The target is a bacterial cupin domain-containing protein, with this sequence: MSTEPRVLKFDDIEWVDESKNANAPKELIEKAKELGAGRKHVARGVGGLWCQYSTMPAGYHVPPHSHDQNELLIVVSGGCEVWPSGANGPSMELRAKDSVILAANHEYSFTCGDDGMEFFVLRPGDAAASFG

The starting design is a 64-residue minibinder built from two helices: QIASKKSKDELIKMLREMFKIVNKMYKKVKKSGKSPNTKKLIKILERQLQMILFMFQALDEQRQ

Structure prediction before any mutation:
Amino acid sequence: MSTEPRVLKFDDIEWVDESKNANAPKELIEKAKELGAGRKHVARGVGGLWCQYSTMPAGYHVPPHSHDQNELLIVVSGGCEVWPSGANGPSMELRAKDSVILAANHEYSFTCGDDGMEFFVLRPGDAAASFG
Amino acid sequence: QIASKKSKDELIKMLREMFKIVNKMYKKVKKSGKSPNTKKLIKILERQLQMILFMFQALDEQRQ
């Protein structure tokens, strides 16, 4: 691992090309662009850090799922209602500057508010998702 | 932990079938009119498409 600092300028990071997802139907990928969802890989194992930027439109619902790595989700703009203890548990509202820590294999879901949401997720390793 | 190949393949199959059903319904509703009830149903179907998209993205995430 290089010891030199690495500046990761947002505008220099490319949007993920979702058309490379061979498993997803092409029509769905085209719809994603219309709906305004997108993501950028800010870091993938750089200094042990995994970081993804995501933008999601108003009302976007992320179903219950977990990752096999600890995760910090940080809201940059907009917000969401999050269910950190499963769909039948209490919800909490996250707004810009708020965050949530999800332990590895802990199931959660969220729904973006009326302004959508921009957020980062940070993990200490590459993660596999599970749907429960 | 990465989901087993068999388990991931089964989920992908299910998601493709769900997409076919939801997308067919979405297209029919978008063609059928412009009433307030139709607009509400379109939003529900768009939410379902977004959930399907998220699941495909999550399954692809660890490939990079």

Its second helix makes most of the contacts. Binder F54 lies against target Y60, V62, P63, H65 and F131, while binder F56 meets the stretch from target N21 to L28. The first helix adds contacts around target N23, E27 and K31. All structures and outcomes here are computed, and none has experimental backing.

The first variant is F19L, in the first helix, where the phenylalanine rests against target P25, E27 and L28. The substitution is predicted to be harmful, and the binder can no longer be placed with confidence. Leucine is still hydrophobic, so the missing ingredient may be the reach and breadth of an aromatic ring.

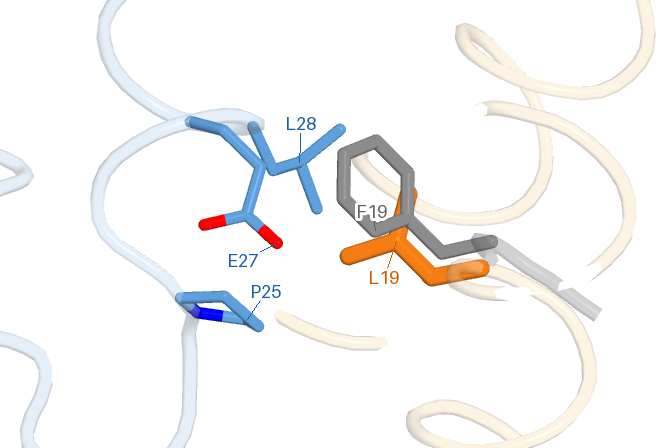
F19L beside target P25, E27 and L28, with the old side chain gray, the new one orange and target residues blue. Only one of the repeated predictions is pictured each time, with dashes for its possible hydrogen bonds; the discussion ignores those that don't recur across predictions.

D60H, also made on the starting design, replaces an aspartate late in the second helix that touches target N21 and forms a salt bridge with target R39. Predicted affinity rises, and this becomes the running best. The histidine keeps the N21 contact but gives up the bridge. Elsewhere, binder L49 and I52 reach target L28 and binder R63 pairs with target D68, while binder M51 leaves target H61. The benefit may come from this resettling more than from the histidine's own contact.

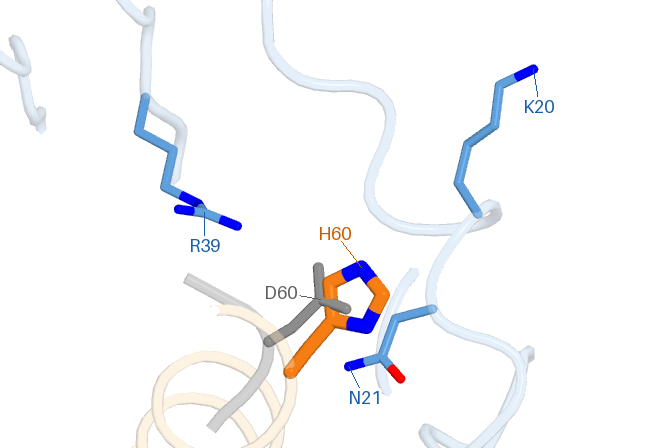
D60H with target K20, N21 and R39.

Next, Q57D changes a glutamine that hydrogen-bonds to target E18. The variant is inferior to the running best by the score. Aspartate gains a salt bridge with target R39, but it also puts a negative charge beside E18, and that repulsion, along with the lost hydrogen bond, probably outweighs the gain.

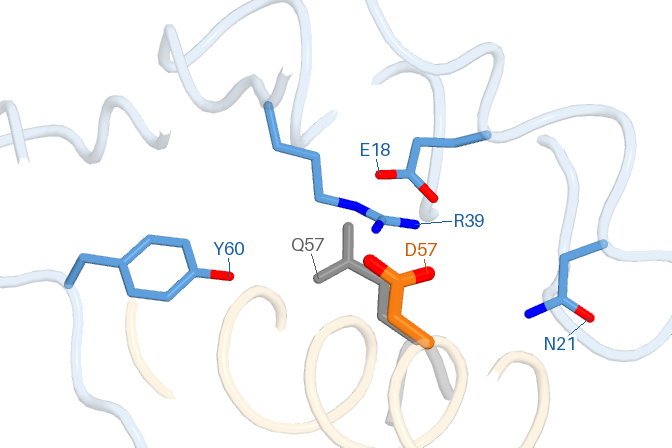
Q57D with target E18, N21, R39 and Y60.

Binder L53 nestles against L28 and A32 on a target helix, and L53I swaps it for its isomer. Predicted affinity falls sharply. Isoleucine keeps those partners and adds target K31, but other contacts shift, and binder E46 and L49 lose target L35 and L28, respectively. Isoleucine branches closer to the backbone, which may disturb a snug fit between helices even though size and polarity stay the same.

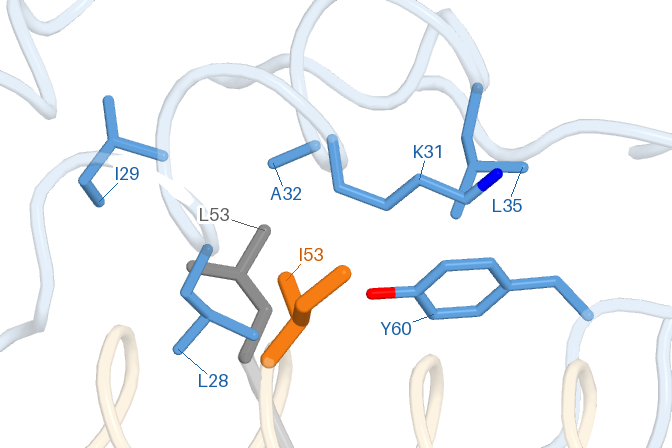
L53I with target L28, I29, K31, A32, L35 and Y60.

One position earlier, I52K puts lysine in place of an isoleucine that contacts target L28. This is predicted to be very harmful, and no reliable binding arrangement emerges. A charged group is likely a poor neighbor for the hydrophobic cluster around L28.

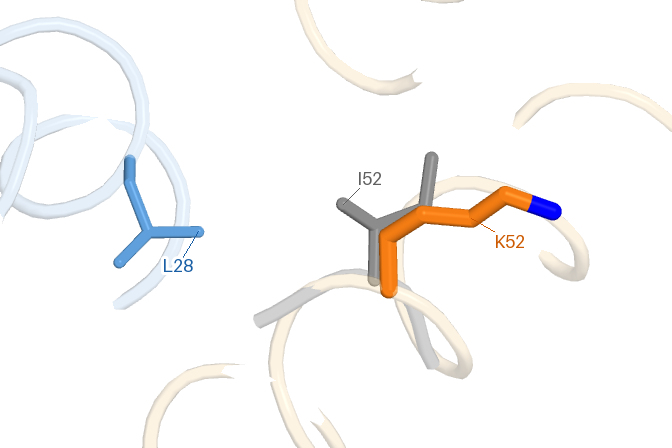
I52K with target L28.

R47N and E61D come together. Binder R47 leans on target H61, and binder E61 forms a salt bridge with target R39. The pair is superior by the score, and both substitutions join D60H in the running best. Asparagine now hydrogen-bonds to the backbone of target G59, and aspartate preserves the R39 bridge. Shorter side chains may hold these polar contacts with less loss of flexibility, though neither substitution can be credited alone.

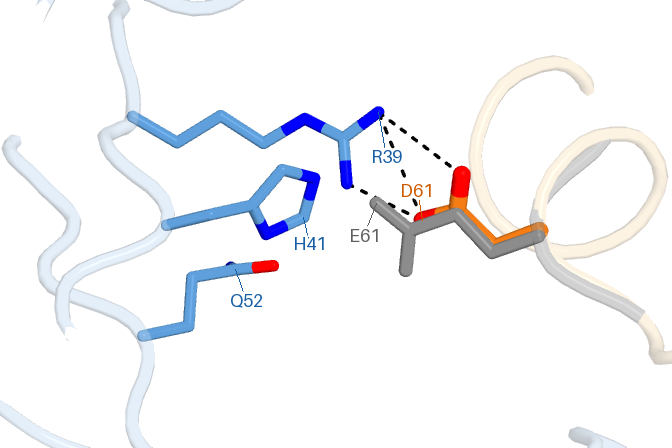
E61D with target R39, H41 and Q52.

The following variant combines N47V and H60L, replacing the asparagine bonded to target G59 and the histidine next to target N21. It is far inferior by the score, and its placement on the target is uncertain. Neither valine nor leucine can form side-chain hydrogen bonds, so both may be ill-suited to these polar surroundings, but their effects cannot be separated.

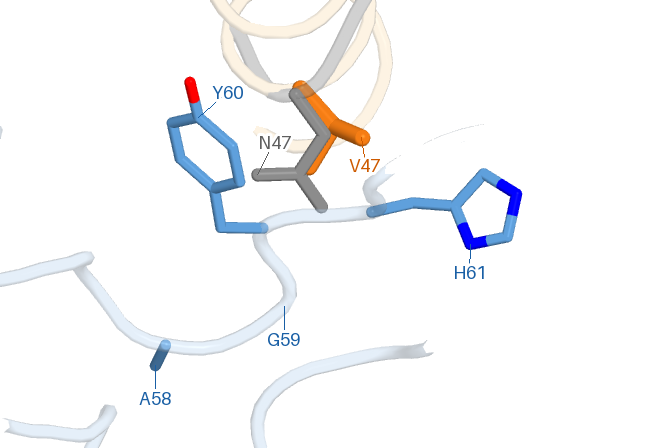
N47V with target A58, G59, Y60 and H61.

I12L and F56H alter both helices. Binder I12 touches target N23, while binder F56 covers target N23, A24, P25 and L28 and makes a backbone hydrogen bond with target N21. Predicted affinity drops steeply, with no dependable model of the complex. Putting a smaller, more polar ring on so broad a patch is the likelier cause, although I12L may contribute.

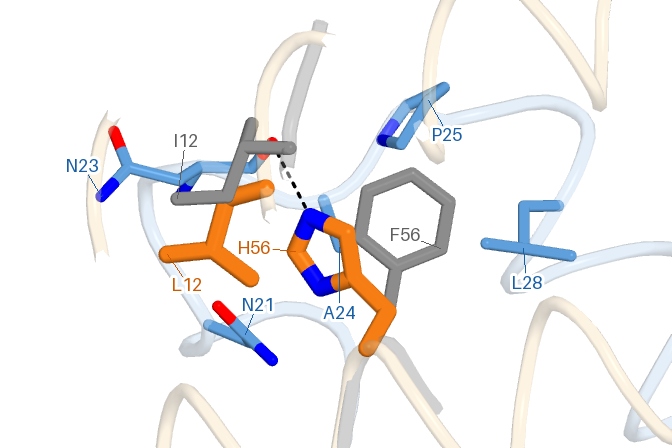
F56H and I12L with target N21, N23, A24, P25 and L28.

F54V and Q57F change two residues a helical turn apart. The phenylalanine sits among target Y60, V62, P63, H65 and F131, and the glutamine bonds to target E18 and touches R39. The combination is predicted to be severely harmful, and again the binder finds no convincing position. Valine probably leaves the hydrophobic site underfilled, while the new ring lands among charges. Either could be enough.

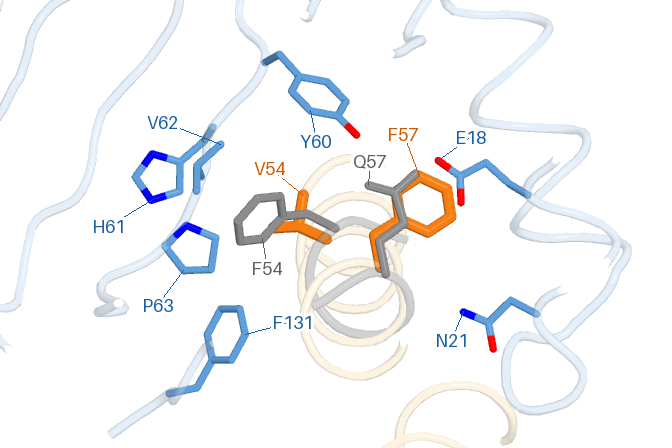
F54V and Q57F with target E18, N21, Y60, H61, V62, P63 and F131.

I2R changes a residue in the loop at the binder's N-terminus that has no lasting contact with the target. The substitution is predicted to be harmless but no help, and the running best stays as it is. Arginine makes no lasting contact either, which probably explains the indifference.

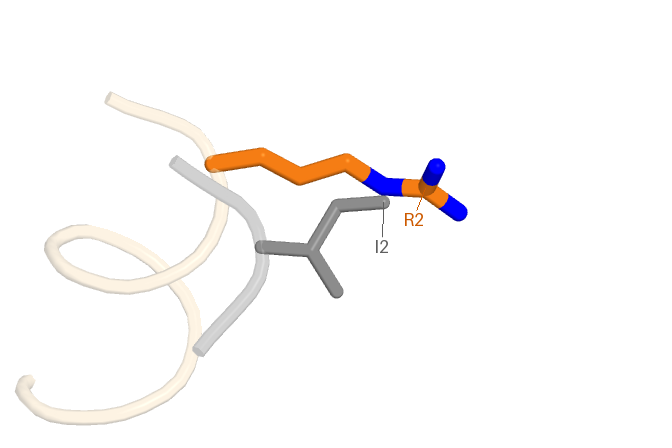
I2R, with no target residue close enough to be drawn.

N47F and M51W bring aromatic rings to two positions: the asparagine bonded to target G59 and the methionine resting on target P63. By the score, this variant is much inferior. Phenylalanine trades the hydrogen bond for contact with target H61, and tryptophan stays on P63. However, binder M55 loses P63 and binder L59 loses target F131, suggesting that the added bulk props the helix away from the surface.

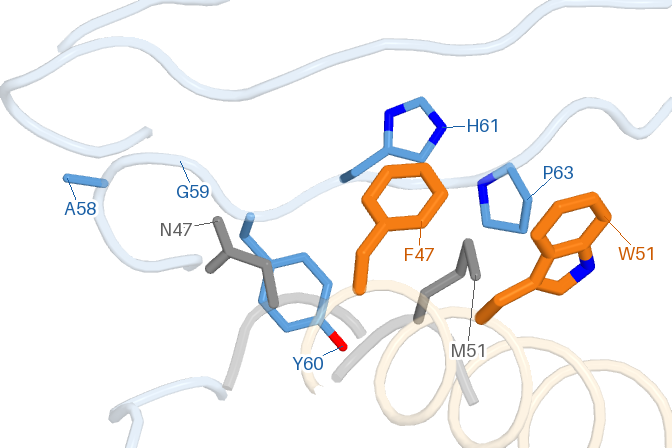
N47F and M51W with target A58, G59, Y60, H61 and P63.

Y26F and Q57E follow. In the running best, binder Y26 touches and hydrogen-bonds to target K31, and binder Q57 hydrogen-bonds to target E18. Predicted affinity falls. Both new residues keep touching their partners, but both hydrogen bonds disappear, and glutamate sets a like charge next to E18. That echoes Q57D and suggests an acid is unwelcome here, though the lost tyrosine hydroxyl may share the cost.

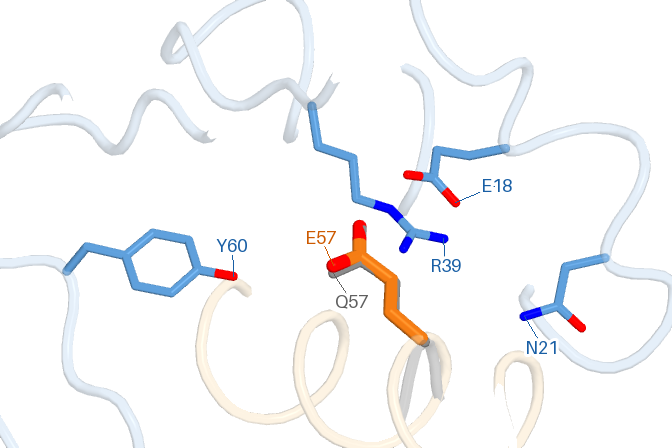
Q57E with target E18, N21, R39 and Y60.

I12T and L49I replace the isoleucine against target N23 and the leucine against target L28. Together they are predicted to be harmful. Threonine still reaches N23, but the new isoleucine contacts target K31 instead of L28. Binder Y26 loses its hydrogen bond to K31, and binder L59 loses target F131. Thinner coverage of L28 is a plausible reason, with the threonine's part unresolved.

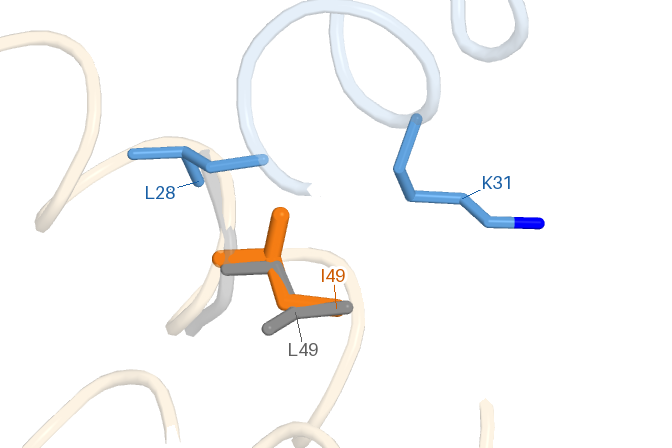
L49I with target L28 and K31.

L49N and D61Q change that same leucine on target L28 and the aspartate paired with target R39. Predicted affinity falls a long way. Asparagine remains beside L28, but offers it a polar group, and glutamine only grazes target R39, H41, Q52 and A127. Binder Y26 also loses its bond to target K31, and binder Q50 leaves target L35. Weakening a hydrophobic contact while removing a salt bridge probably loosens the whole helix.

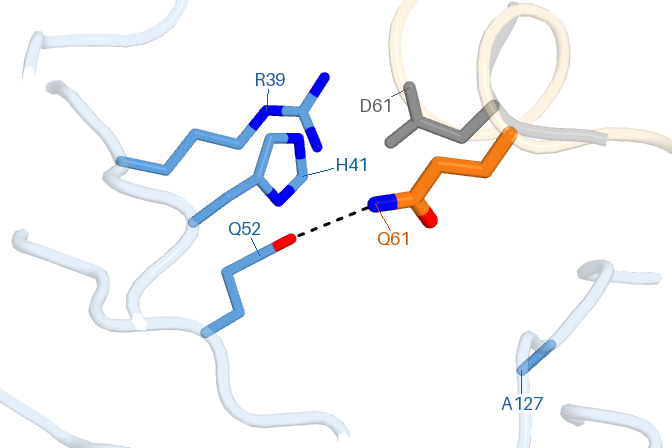
D61Q with target R39, H41, Q52 and A127.

F19W and Q50L alter the phenylalanine, which now touches target P25 and L28, and a glutamine lying against target L35 and Y60. The pair is predicted to be helpful, and both substitutions enter the running best. Tryptophan spans target P25, E27 and L28, and leucine adds target A32 to L35 and Y60, although binder L59 loses target F131. A broader ring would fit the lesson of F19L, and leucine seems a better match than glutamine for nonpolar neighbors, but the share of each is unknown.

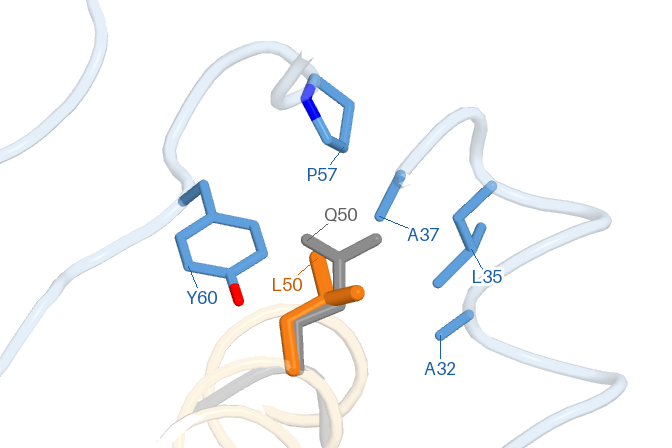
Q50L with target A32, L35, A37, P57 and Y60.

L50Y enlarges that new leucine, which sits among target A32, L35 and Y60. The result is far inferior by the score. Tyrosine retains L35 and Y60 but exchanges A32 for target P57. Binder M51 regains target H61, yet binder E46 loses L35 and binder N47 loses its hydrogen bond to target G59. The ring is probably too large for the space and displaces this part of the helix.

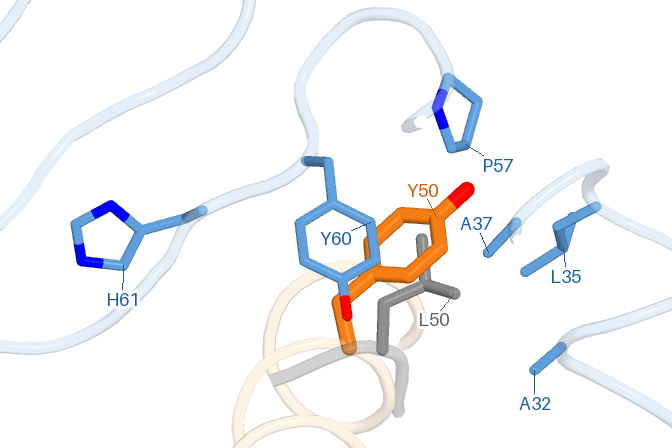
L50Y with target A32, L35, A37, P57, Y60 and H61.

The best design overall carries F19W, R47N, Q50L, D60H and E61D. It is far superior to the start by the score, and its interface is predicted with confidence: QIASKKSKDELIKMLREMWKIVNKMYKKVKKSGKSPNTKKLIKILENQLLMILFMFQALHDQRQ

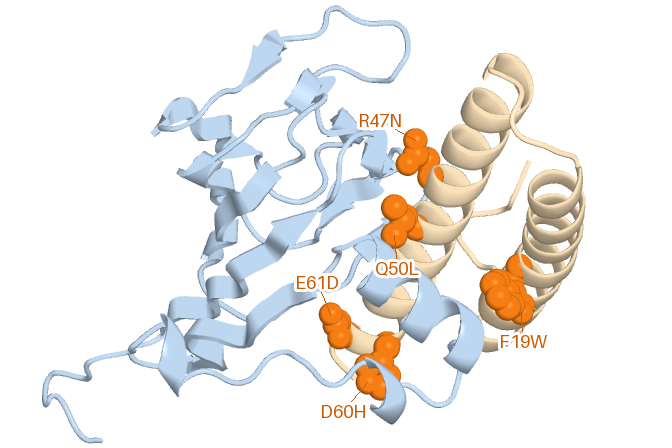
The final complex, with the target pale blue, the binder pale orange and side chains that differ from the start as orange spheres.

Against this target, the predictions favor a closely fitted hydrophobic center. The target surface formed by P25, L28, A32 and L35 is best served by a large aromatic at binder position 19, isoleucine at 52 and leucines at 49, 50 and 53. Binder F56 extends that cover toward target N23, and binder F54 occupies the site around target Y60, P63 and F131. Both phenylalanines look worth keeping, though each was changed only alongside another residue.

Around that center, the predictions favor specific polar partners: asparagine at binder 47 for the backbone of target G59, neutral glutamine at 57 for target E18, histidine at 60 beside target N21, and an acid at 61 for target R39. They disfavor an acid at 57, a lysine at 52, a smaller side chain at 19, isoleucine in place of leucine at 53, and bulky rings at 50 or at 47 and 51 together.